Side-chain swaps in a minibinder against angio-associated migratory cell protein

The binder covered a largely hydrophobic surface on angio-associated migratory cell protein from flowering plants, made up of the N-terminal stretch of the sequence shown, neighbouring strands and a short helix. The 83-residue minibinder met it mainly with its second and third helices.

Target: MNVMFQIYGAGLSPWAATGGMDQKLIVWDLQHSLPRCTCEHKEGVACLSWLGSSKYVATGCVDGKVRVWDSLSGDCVRIYSGHSDAIQSLAVSANGDFLVSVSIDGTARVFEIAEFQ

Starting binder: SPADKKLAKELEKILKSAMKLLKEILADPNMSRKERFAKKSEAGSKVLQAIERLADLPIGSPEHKQILSIIMEVADLNKKVQQ

The two are predicted to dock like this:
């Protein structure tokens, strides 16, 4: 099954976020070979991005929603609705203040994420 | 251990295959969105497989360190693909 991934951290304990059509975001502690949390979605996870160097991961789902997850607790702390079709990609601005989502619906949306530091 | 070295070679092969997919994306600026998504997704599946199997290598072993290092190299390539 198709899987998206991104790895956070160049420090002593790098973490990976993986997501795919199994509808799960999984956050891994790679140094200790342990999954830290599993975050359920209603449809496939098409893309994901760490929010800067923070503990937060954003996911773009086939259901058209962008979600922000606390990777320590596994809790969904924000849901951005508005896209009418699957999320294709996510990008975080260079300064970490903005998250851009692109959807199959032909639109892009910009969200302020500075609070997720 | 010989079993650890065999697993590490298998994972290295899988991870190099993922790296090739990502390098193909970087090499073709005219690649369609559909093809880019398919290649990123296939590379991701290979990386996930390696992450899951990393637990089979003893933490701190040369093989674990080797495979973790290659995973980080793939992650750096993936970051470039996202840009």
């Amino acid at each position: 099954m198709n899987v998206m991934f991104q790895i956070y951290g160049a420090g002593l304990s790098p973490w990976a976020a993986t997501g795919g059509m199994d509808q799960k975001l999984i956050v891994w502690d790679l140094q200790h070979s342990l999954p830290r949390c599993t975050c359920e979605h209603k449809e496939g996870v098409a893309c994901l991005s760490w929010l800067g160097s923070s503990k937060y991961v954003a996911t773009g789902c086939v259901d058209g929603k962008v979600r922000v997850w606390d990777s320590l607790s596994g809790d969904c702390v924000r849901i951005y609705s508005g896209h009418s079709d699957a999320i294709q990609s996510l990008a975080v601005s260079a300064n970490g203040d903005f998250l851009v989502s692109v959807s199959i619906d032909g639109t892009a949306r910009v969200f302020e994420i500075a609070e997720f530091q | 251990s010989p079993a650890d070295k065999k697993l590490a070679k298998e994972l290295e092969k899988i991870l190099k295959s993922a790296m090739k997919l990502l390098k193909e994306i970087l090499a073709d600026p005219n690649m369609s969105r559909k093809e880019r998504f398919a290649k990123k997704s296939e590379a991701g599946s290979k990386v996930l497989q390696a992450i899951e199997r990393l637990a089979d290598l003893p933490i701190g072993s040369p093989e674990h360190k080797q495979i973790l290092s290659i995973i980080m190299e793939v992650a750096d390539l993936n970051k470039k693909v996202q840009q």

Nothing here was measured: the structures were modelled, and each change in binding reflects how a structure prediction model judged that variant's interface. Every swap was made in the binder, on the best sequence up to that point, called the working design.

Candidate 1 combined F37L, S41R and I51L in helix 2. Phe37 had rested on the target's Met4, Ser41 had hydrogen-bonded to its Asn2 and Val3 backbone, and Ile51 had lain against its Trp28 and Leu30. The candidate ranked worse and could not be placed reliably. Arginine may have been too long for serine's niche, but the three effects could not be separated.

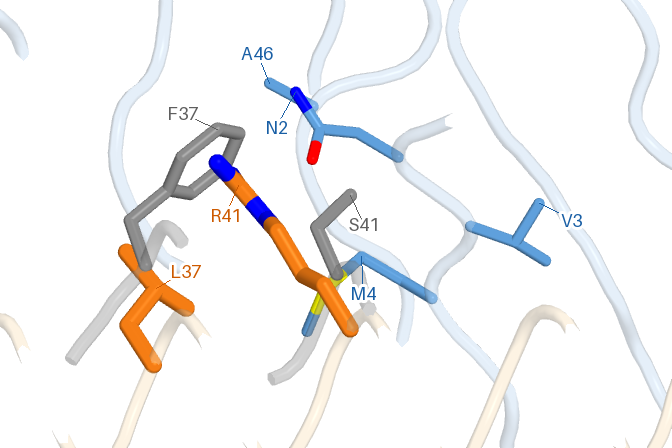
S41R and F37L near target Asn2, Val3, Met4 and Ala46, with old side chains gray, new ones orange and target residues blue. Dashes in these pictures mark polar contacts in a single prediction; the text goes by what most predictions agree on, which may be fewer bonds.

Candidate 2 tried K46Y, at a helix 2 position with no consistent target contact. Computed binding stayed about level, and the swap was not kept. Tyrosine found no partner either, probably because this position lay outside the interface.

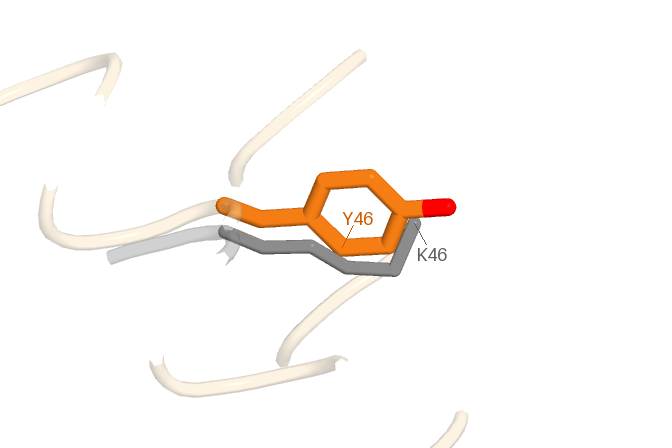
K46Y, with no target residue near enough to draw.

Candidate 3 carried F37P, H64T and M72A. Besides Phe37's contact with target Met4, this involved two in helix 3: His64's hydrogen bond to target Ser33, and Met72's packing against target Ile7 and Pro14. It ranked far worse, with no trustworthy binding mode. Proline could have disrupted helix 2, while the shorter threonine and alanine may have fallen short of their partners.

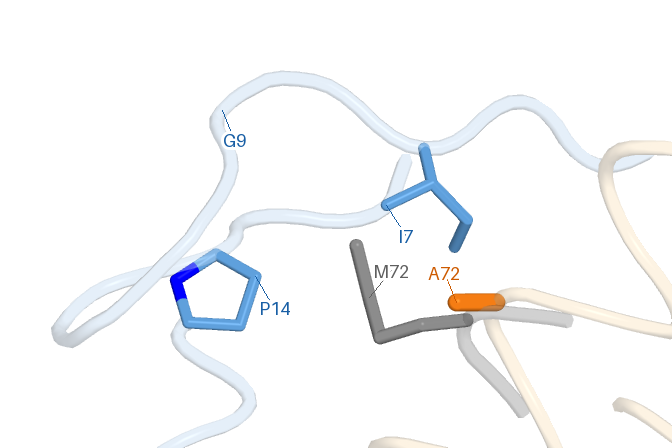
M72A beside target Ile7, Gly9 and Pro14.

Candidate 4 made E52D in helix 2, where glutamate had leaned on the target's Trp28. The swap was predicted to be harmful, and the docking became uncertain. The charge was unchanged, so the missing methylene or aspartate's poorer fit in helices was the likelier cause.

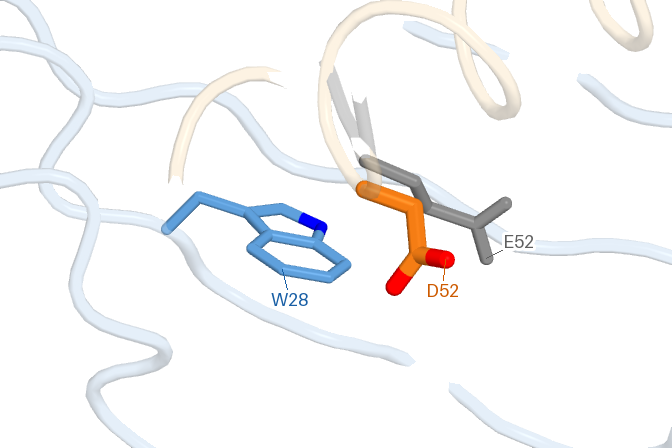
E52D next to target Trp28.

Candidate 5 introduced A75L in helix 3, where alanine had touched target Ile7. This was predicted to be harmless but no improvement, so alanine stayed. Leucine reached target Phe5 as well, but the binder's Phe37 lost Met4 and other contacts shifted, perhaps cancelling the gain.

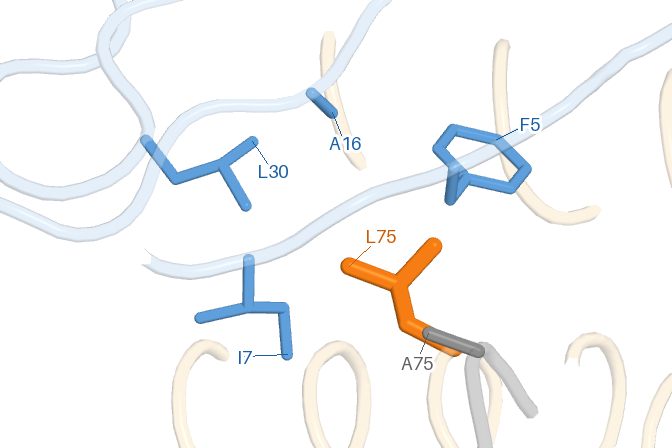
A75L among target Phe5, Ile7, Ala16 and Leu30.

Candidate 6 tested V47L at a helix 2 residue lying against target Phe5. Computed binding went down. Leucine kept that contact and the binder's Ile51 joined it, but binder residues Phe37, Ser45 and Asn78 each lost an interaction. The longer side chain may have nudged the helices out of position.

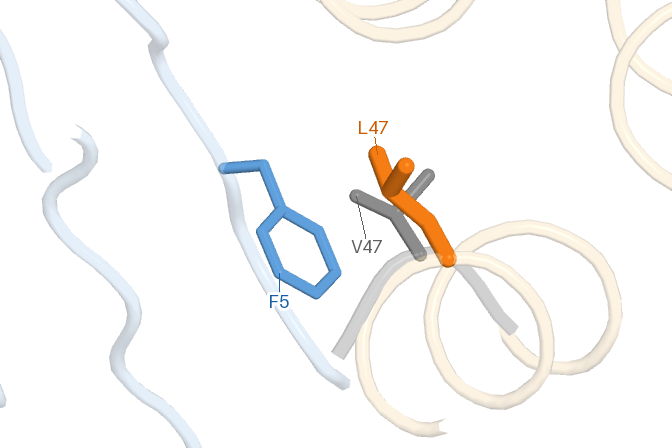
V47L against target Phe5.

Candidate 7 was G44L, at a helix 2 glycine that had only grazed the target's Val3 and Phe5. It ranked far worse, and the model found no convincing complex. Glycine's sparse contacts probably concealed a tight approach between helix and strand, with no room for leucine.

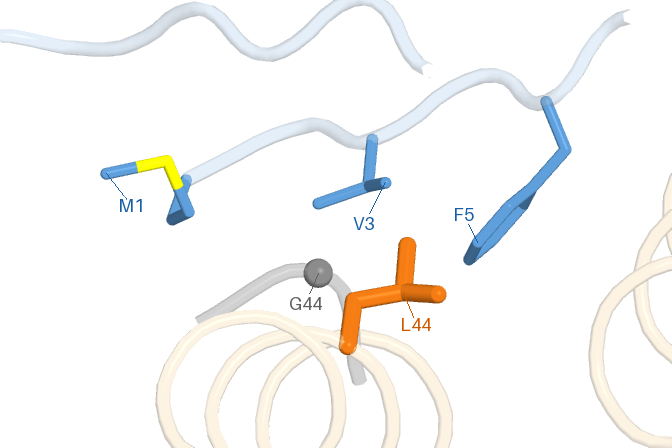
G44L facing target Met1, Val3 and Phe5.

Candidate 8 made L54N in helix 2, where leucine had brushed target Leu30 and Ser33. Computed binding went up, and this became the working design. Asparagine merely skimmed Ser33, while elsewhere contacts were traded, with the binder's Met72 picking up target Ala10. These changes did not clearly explain the gain, though a compact polar residue may have suited this edge.

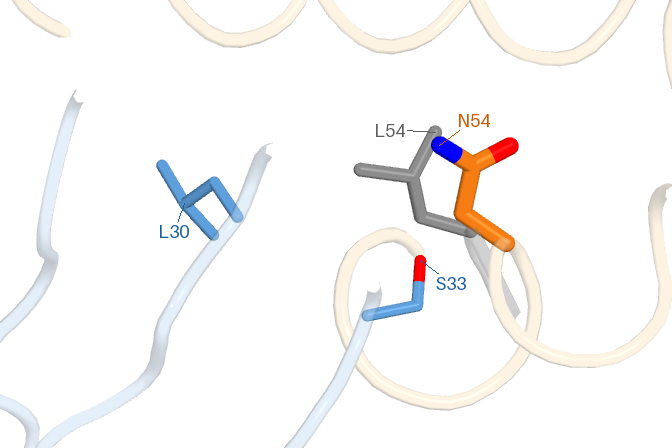
L54N near target Leu30 and Ser33.

Candidate 9 brought together E52L, H64Q and Q82Y. Glu52 had touched target Trp28, His64 had bonded to target Ser33, and Gln82, at the end of helix 3, had no regular partner. Computed binding fell sharply, leaving no dependable arrangement to inspect. Losing either existing contact, or adding a bulky ring, could have been responsible.

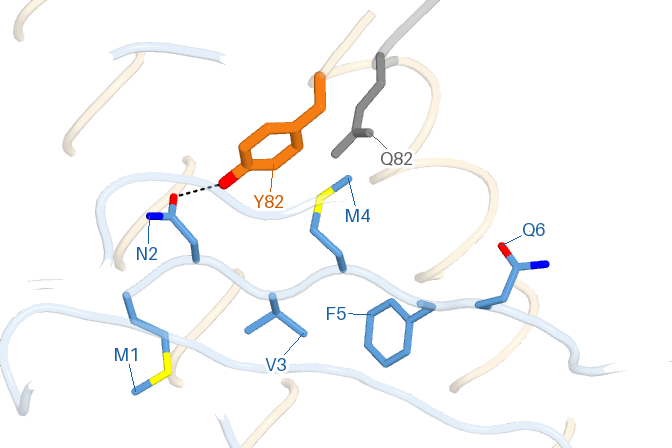
Q82Y alongside the target stretch from Met1 to Gln6.

Candidate 10 grouped G44T, L48W and A55L in helix 2. Leu48 had nestled against target Val3, Thr18 and Trp28, while Gly44 had lightly met Val3 and Phe5, and Ala55 had grazed Ser33. The set was predicted to be very harmful, and its placement was unresolved. All three added bulk, and crowding at position 44 might have sufficed, so tryptophan could not be judged separately.

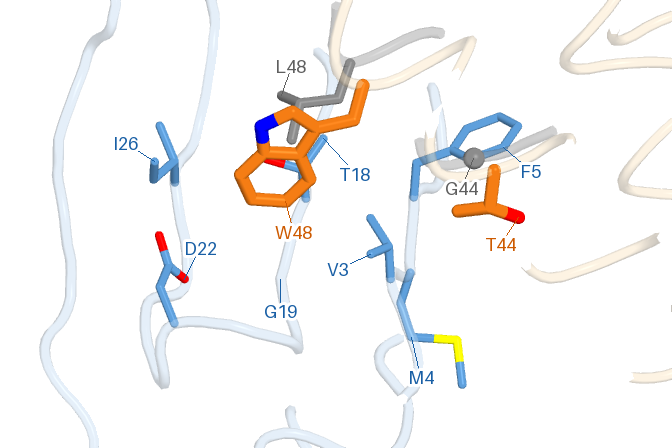
L48W and G44T with target Val3, Met4, Phe5, Thr18 and Ile26.

Candidate 11 put I51Y at the isoleucine seated on target Trp28 and Leu30. It ranked far worse and did not settle into a clear position. A long, rigid ring with a polar tip was probably a poor match for this snug hydrophobic site.

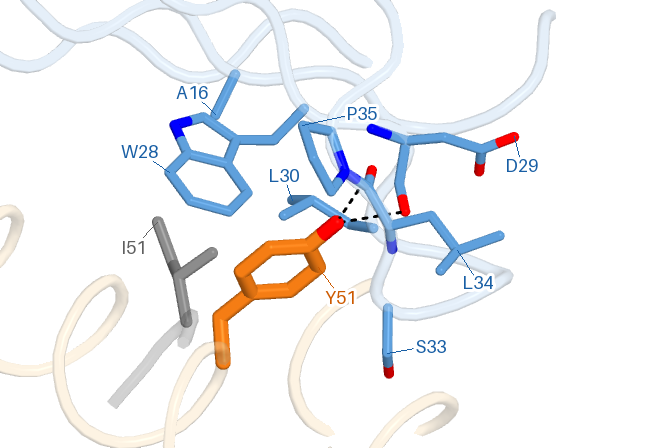
I51Y with target Ala16, Trp28, Leu30 and Ser33.

Candidate 12 contained G44D, I51P and V74T. Gly44 had sat close to target Val3 and Phe5, Ile51 had covered Trp28 and Leu30, and Val74 in helix 3 had just reached Phe5. Computed binding dropped steeply, with no credible docking. A buried charge and a proline within helix 2 were both plausible causes.

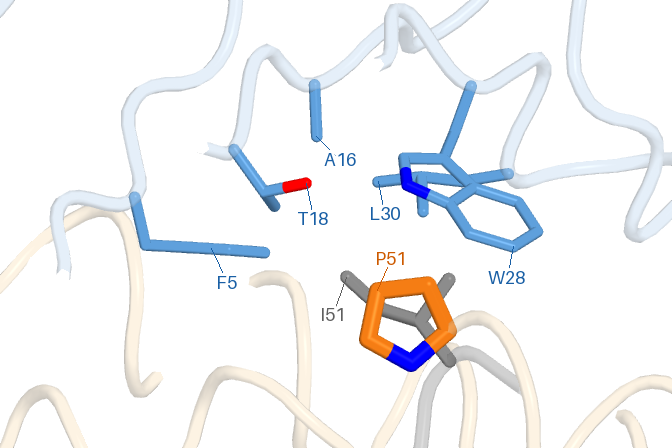
I51P near target Phe5, Ala16, Thr18, Trp28 and Leu30.

Candidate 13 tried N54Y, replacing the asparagine that skimmed target Ser33. The swap was predicted to be very harmful, and the binder's location became doubtful. Since leucine had been accommodated and asparagine preferred, the site probably lacked space for an aromatic ring.

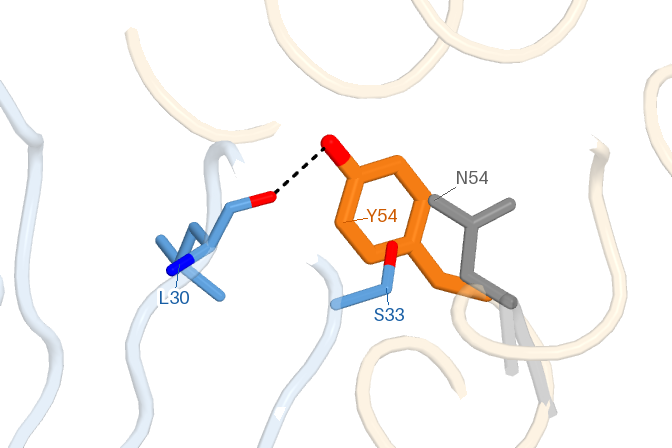
N54Y beside target Leu30 and Ser33.

Candidate 14 made L68I in helix 3, where leucine by then touched only target Leu30. It ranked better and became the working design. Isoleucine met both Leu30 and Gln31, and the binder's Ser45 regained a hydrogen bond to the target's Met1 backbone, although Met72 lost Ala10. With size and hydrophobicity unchanged, the different branching probably fitted better.

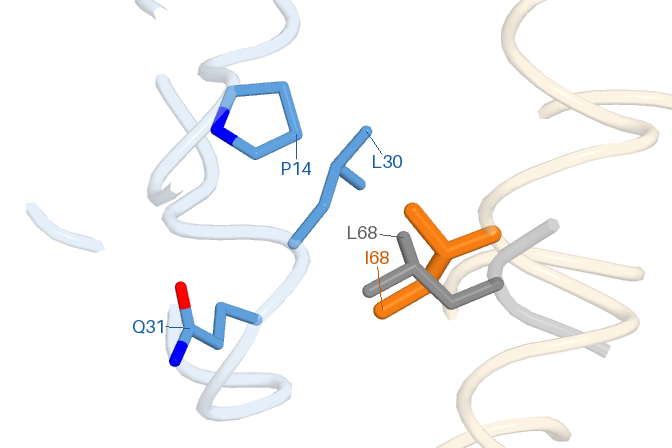
L68I with target Pro14, Leu30 and Gln31.

Candidate 15 paired L48F with A75G. Leu48 had contacted target Val3, Thr18 and Trp28, and Ala75 had contacted target Ile7. Computed binding went up, and both swaps were carried forward. Phenylalanine kept leucine's partners and added Ile26, glycine only brushed Phe5 and Ile7, and the binder's Glu52 left Trp28. Fuller coverage by the ring was an appealing explanation, but neither swap was tested alone.

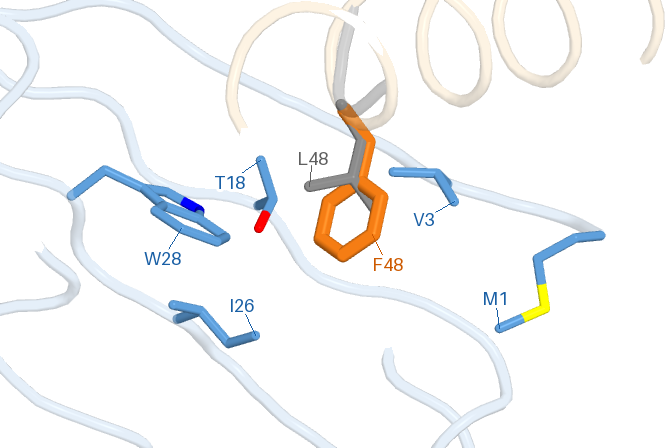
L48F among target Met1, Val3, Thr18, Ile26 and Trp28.

Candidate 16 combined F37Y, K40L and V81A. Phe37 and Lys40 in helix 2 had both lain against target Met4, while Val81 in helix 3 had no lasting contact. It ranked better, and all three entered the working design. Tyrosine and leucine both held Met4, tyrosine added a hydrogen bond to the target's Ala46 backbone, and alanine stayed uninvolved. The binder's Glu52 returned to Trp28, though Ser41 lost its bonds to Asn2 and Val3. The new hydroxyl and a greasier neighbour for Met4 may each have helped.

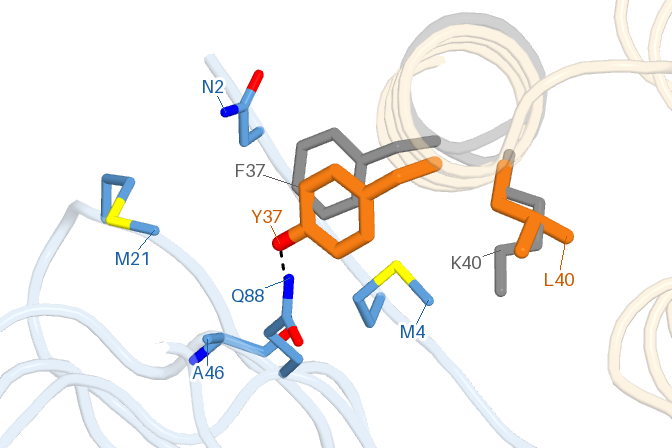
F37Y and K40L near target Asn2, Met4, Met21, Ala46 and Gln88.

Candidate 17 introduced S45K and A55K in helix 2. Ser45 had bonded to the target's Met1 backbone, and Ala55 had lightly touched its Ser33. Computed binding went down substantially. Lys45 kept the bond and lay along Met1 and Val3, and Lys55 pressed on Ser33. However, the binder lost Tyr37's bond to Ala46, Leu40's contact with Met4 and Glu52's with Trp28, suggesting that the long side chains had displaced the helix.

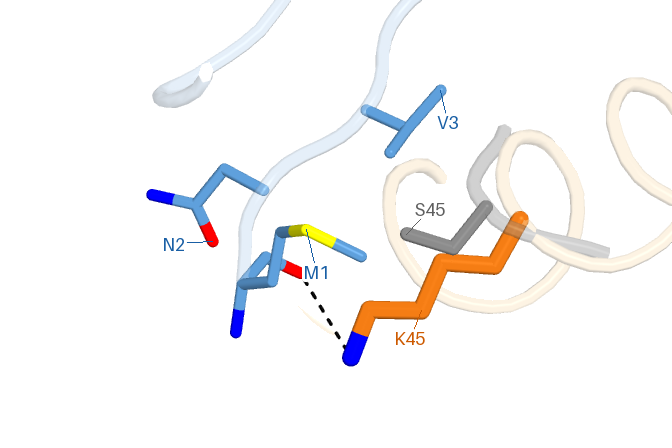
S45K beside target Met1, Asn2 and Val3.

Candidate 18 joined G44L and G75V, at glycines with faint contacts to target Val3 and Phe5, and to Phe5 and Ile7, respectively. It ranked far worse, without a reliable bound structure. G44L alone had done the same, whereas position 75 had tolerated leucine, so crowding at 44 was the likelier reason.

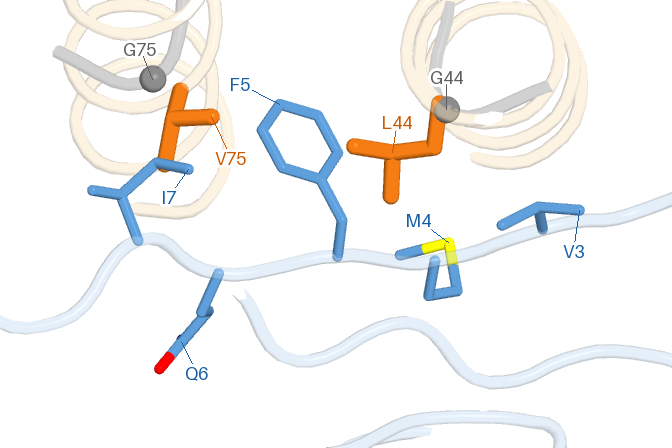
G75V and G44L, overlaid on the working design's pose, along target Val3 to Ile7.

Candidate 19 carried Y37D, V47S and A55V. Tyr37 had engaged target Met4 and the Ala46 backbone, Val47 had rested on target Phe5, and Ala55 had grazed target Ser33. The combination was predicted to be very harmful. Asp37 held neither partner, and the binder's Leu40 and Ile68 lost Met4 and Gln31, respectively. Ser47 still touched Phe5, and Val55 met Ser33. Uncovering Met4 probably contributed, though no swap was isolated.

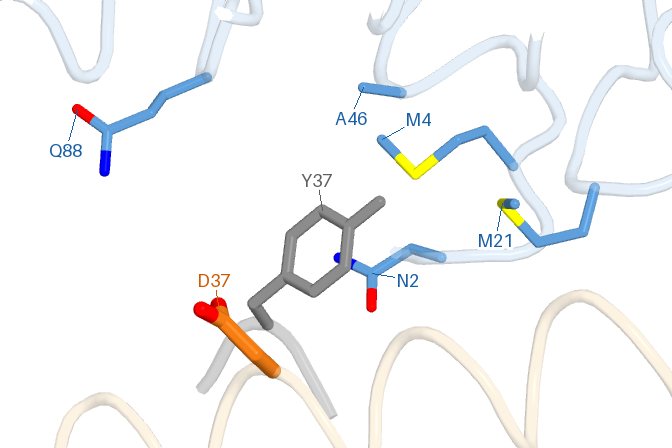
Y37D near target Asn2, Met4, Met21, Ala46 and Gln88.

The best design overall was candidate 16, carrying F37Y, K40L, L48F, L54N, L68I, A75G and V81A. It ranked far better than the starting binder, and its interface was predicted with confidence.

Final binder: SPADKKLAKELEKILKSAMKLLKEILADPNMSRKERYAKLSEAGSKVFQAIERNADLPIGSPEHKQIISIIMEVGDLNKKAQQ

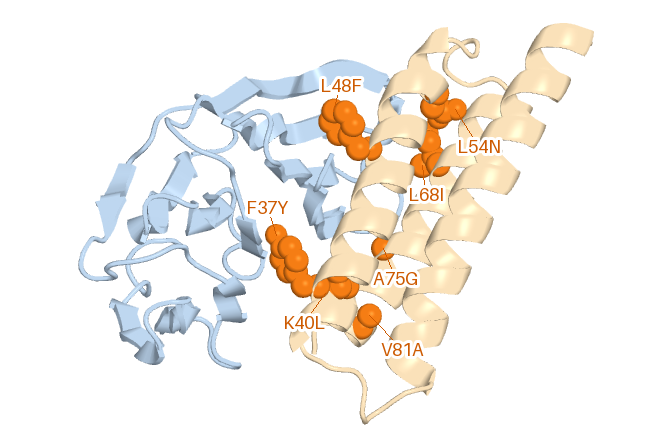
The final complex, with the target pale blue, the binder pale orange and side chains that differ from the start as orange spheres.

For this target, the predictions favored a closely fitted hydrophobic centre: binder Val47 on target Phe5, Phe48 across Val3, Thr18, Ile26 and Trp28, and Ile51 on Trp28 and Leu30, with glutamate preferred to aspartate at 52. Helix 3 extended the patch with Ile68 on target Leu30 and Gln31, and Met72 on Ile7 and Pro14. Binder Tyr37 and Leu40 covered target Met4, although they, like Phe48, were only assessed alongside other swaps.

Around that centre, the preferred model had polar binder residues hydrogen-bonding to the target: Arg33 to Gln88, Tyr37 to the Ala46 backbone, Ser45 to the Met1 backbone, His64 to Ser33, Asn78 to the Phe5 backbone and Gln82 to Q6's side of the N-terminal strand, at Gln6 itself. The predictions also favored glycine at binder position 44 and compact asparagine at 54, while 46 and 75 were more forgiving. They argued against bulk at 44, leucine at 47 and tyrosine at 51 or 54, and, on evidence from combined swaps only, against proline in helix 2 or anything larger than alanine at 55.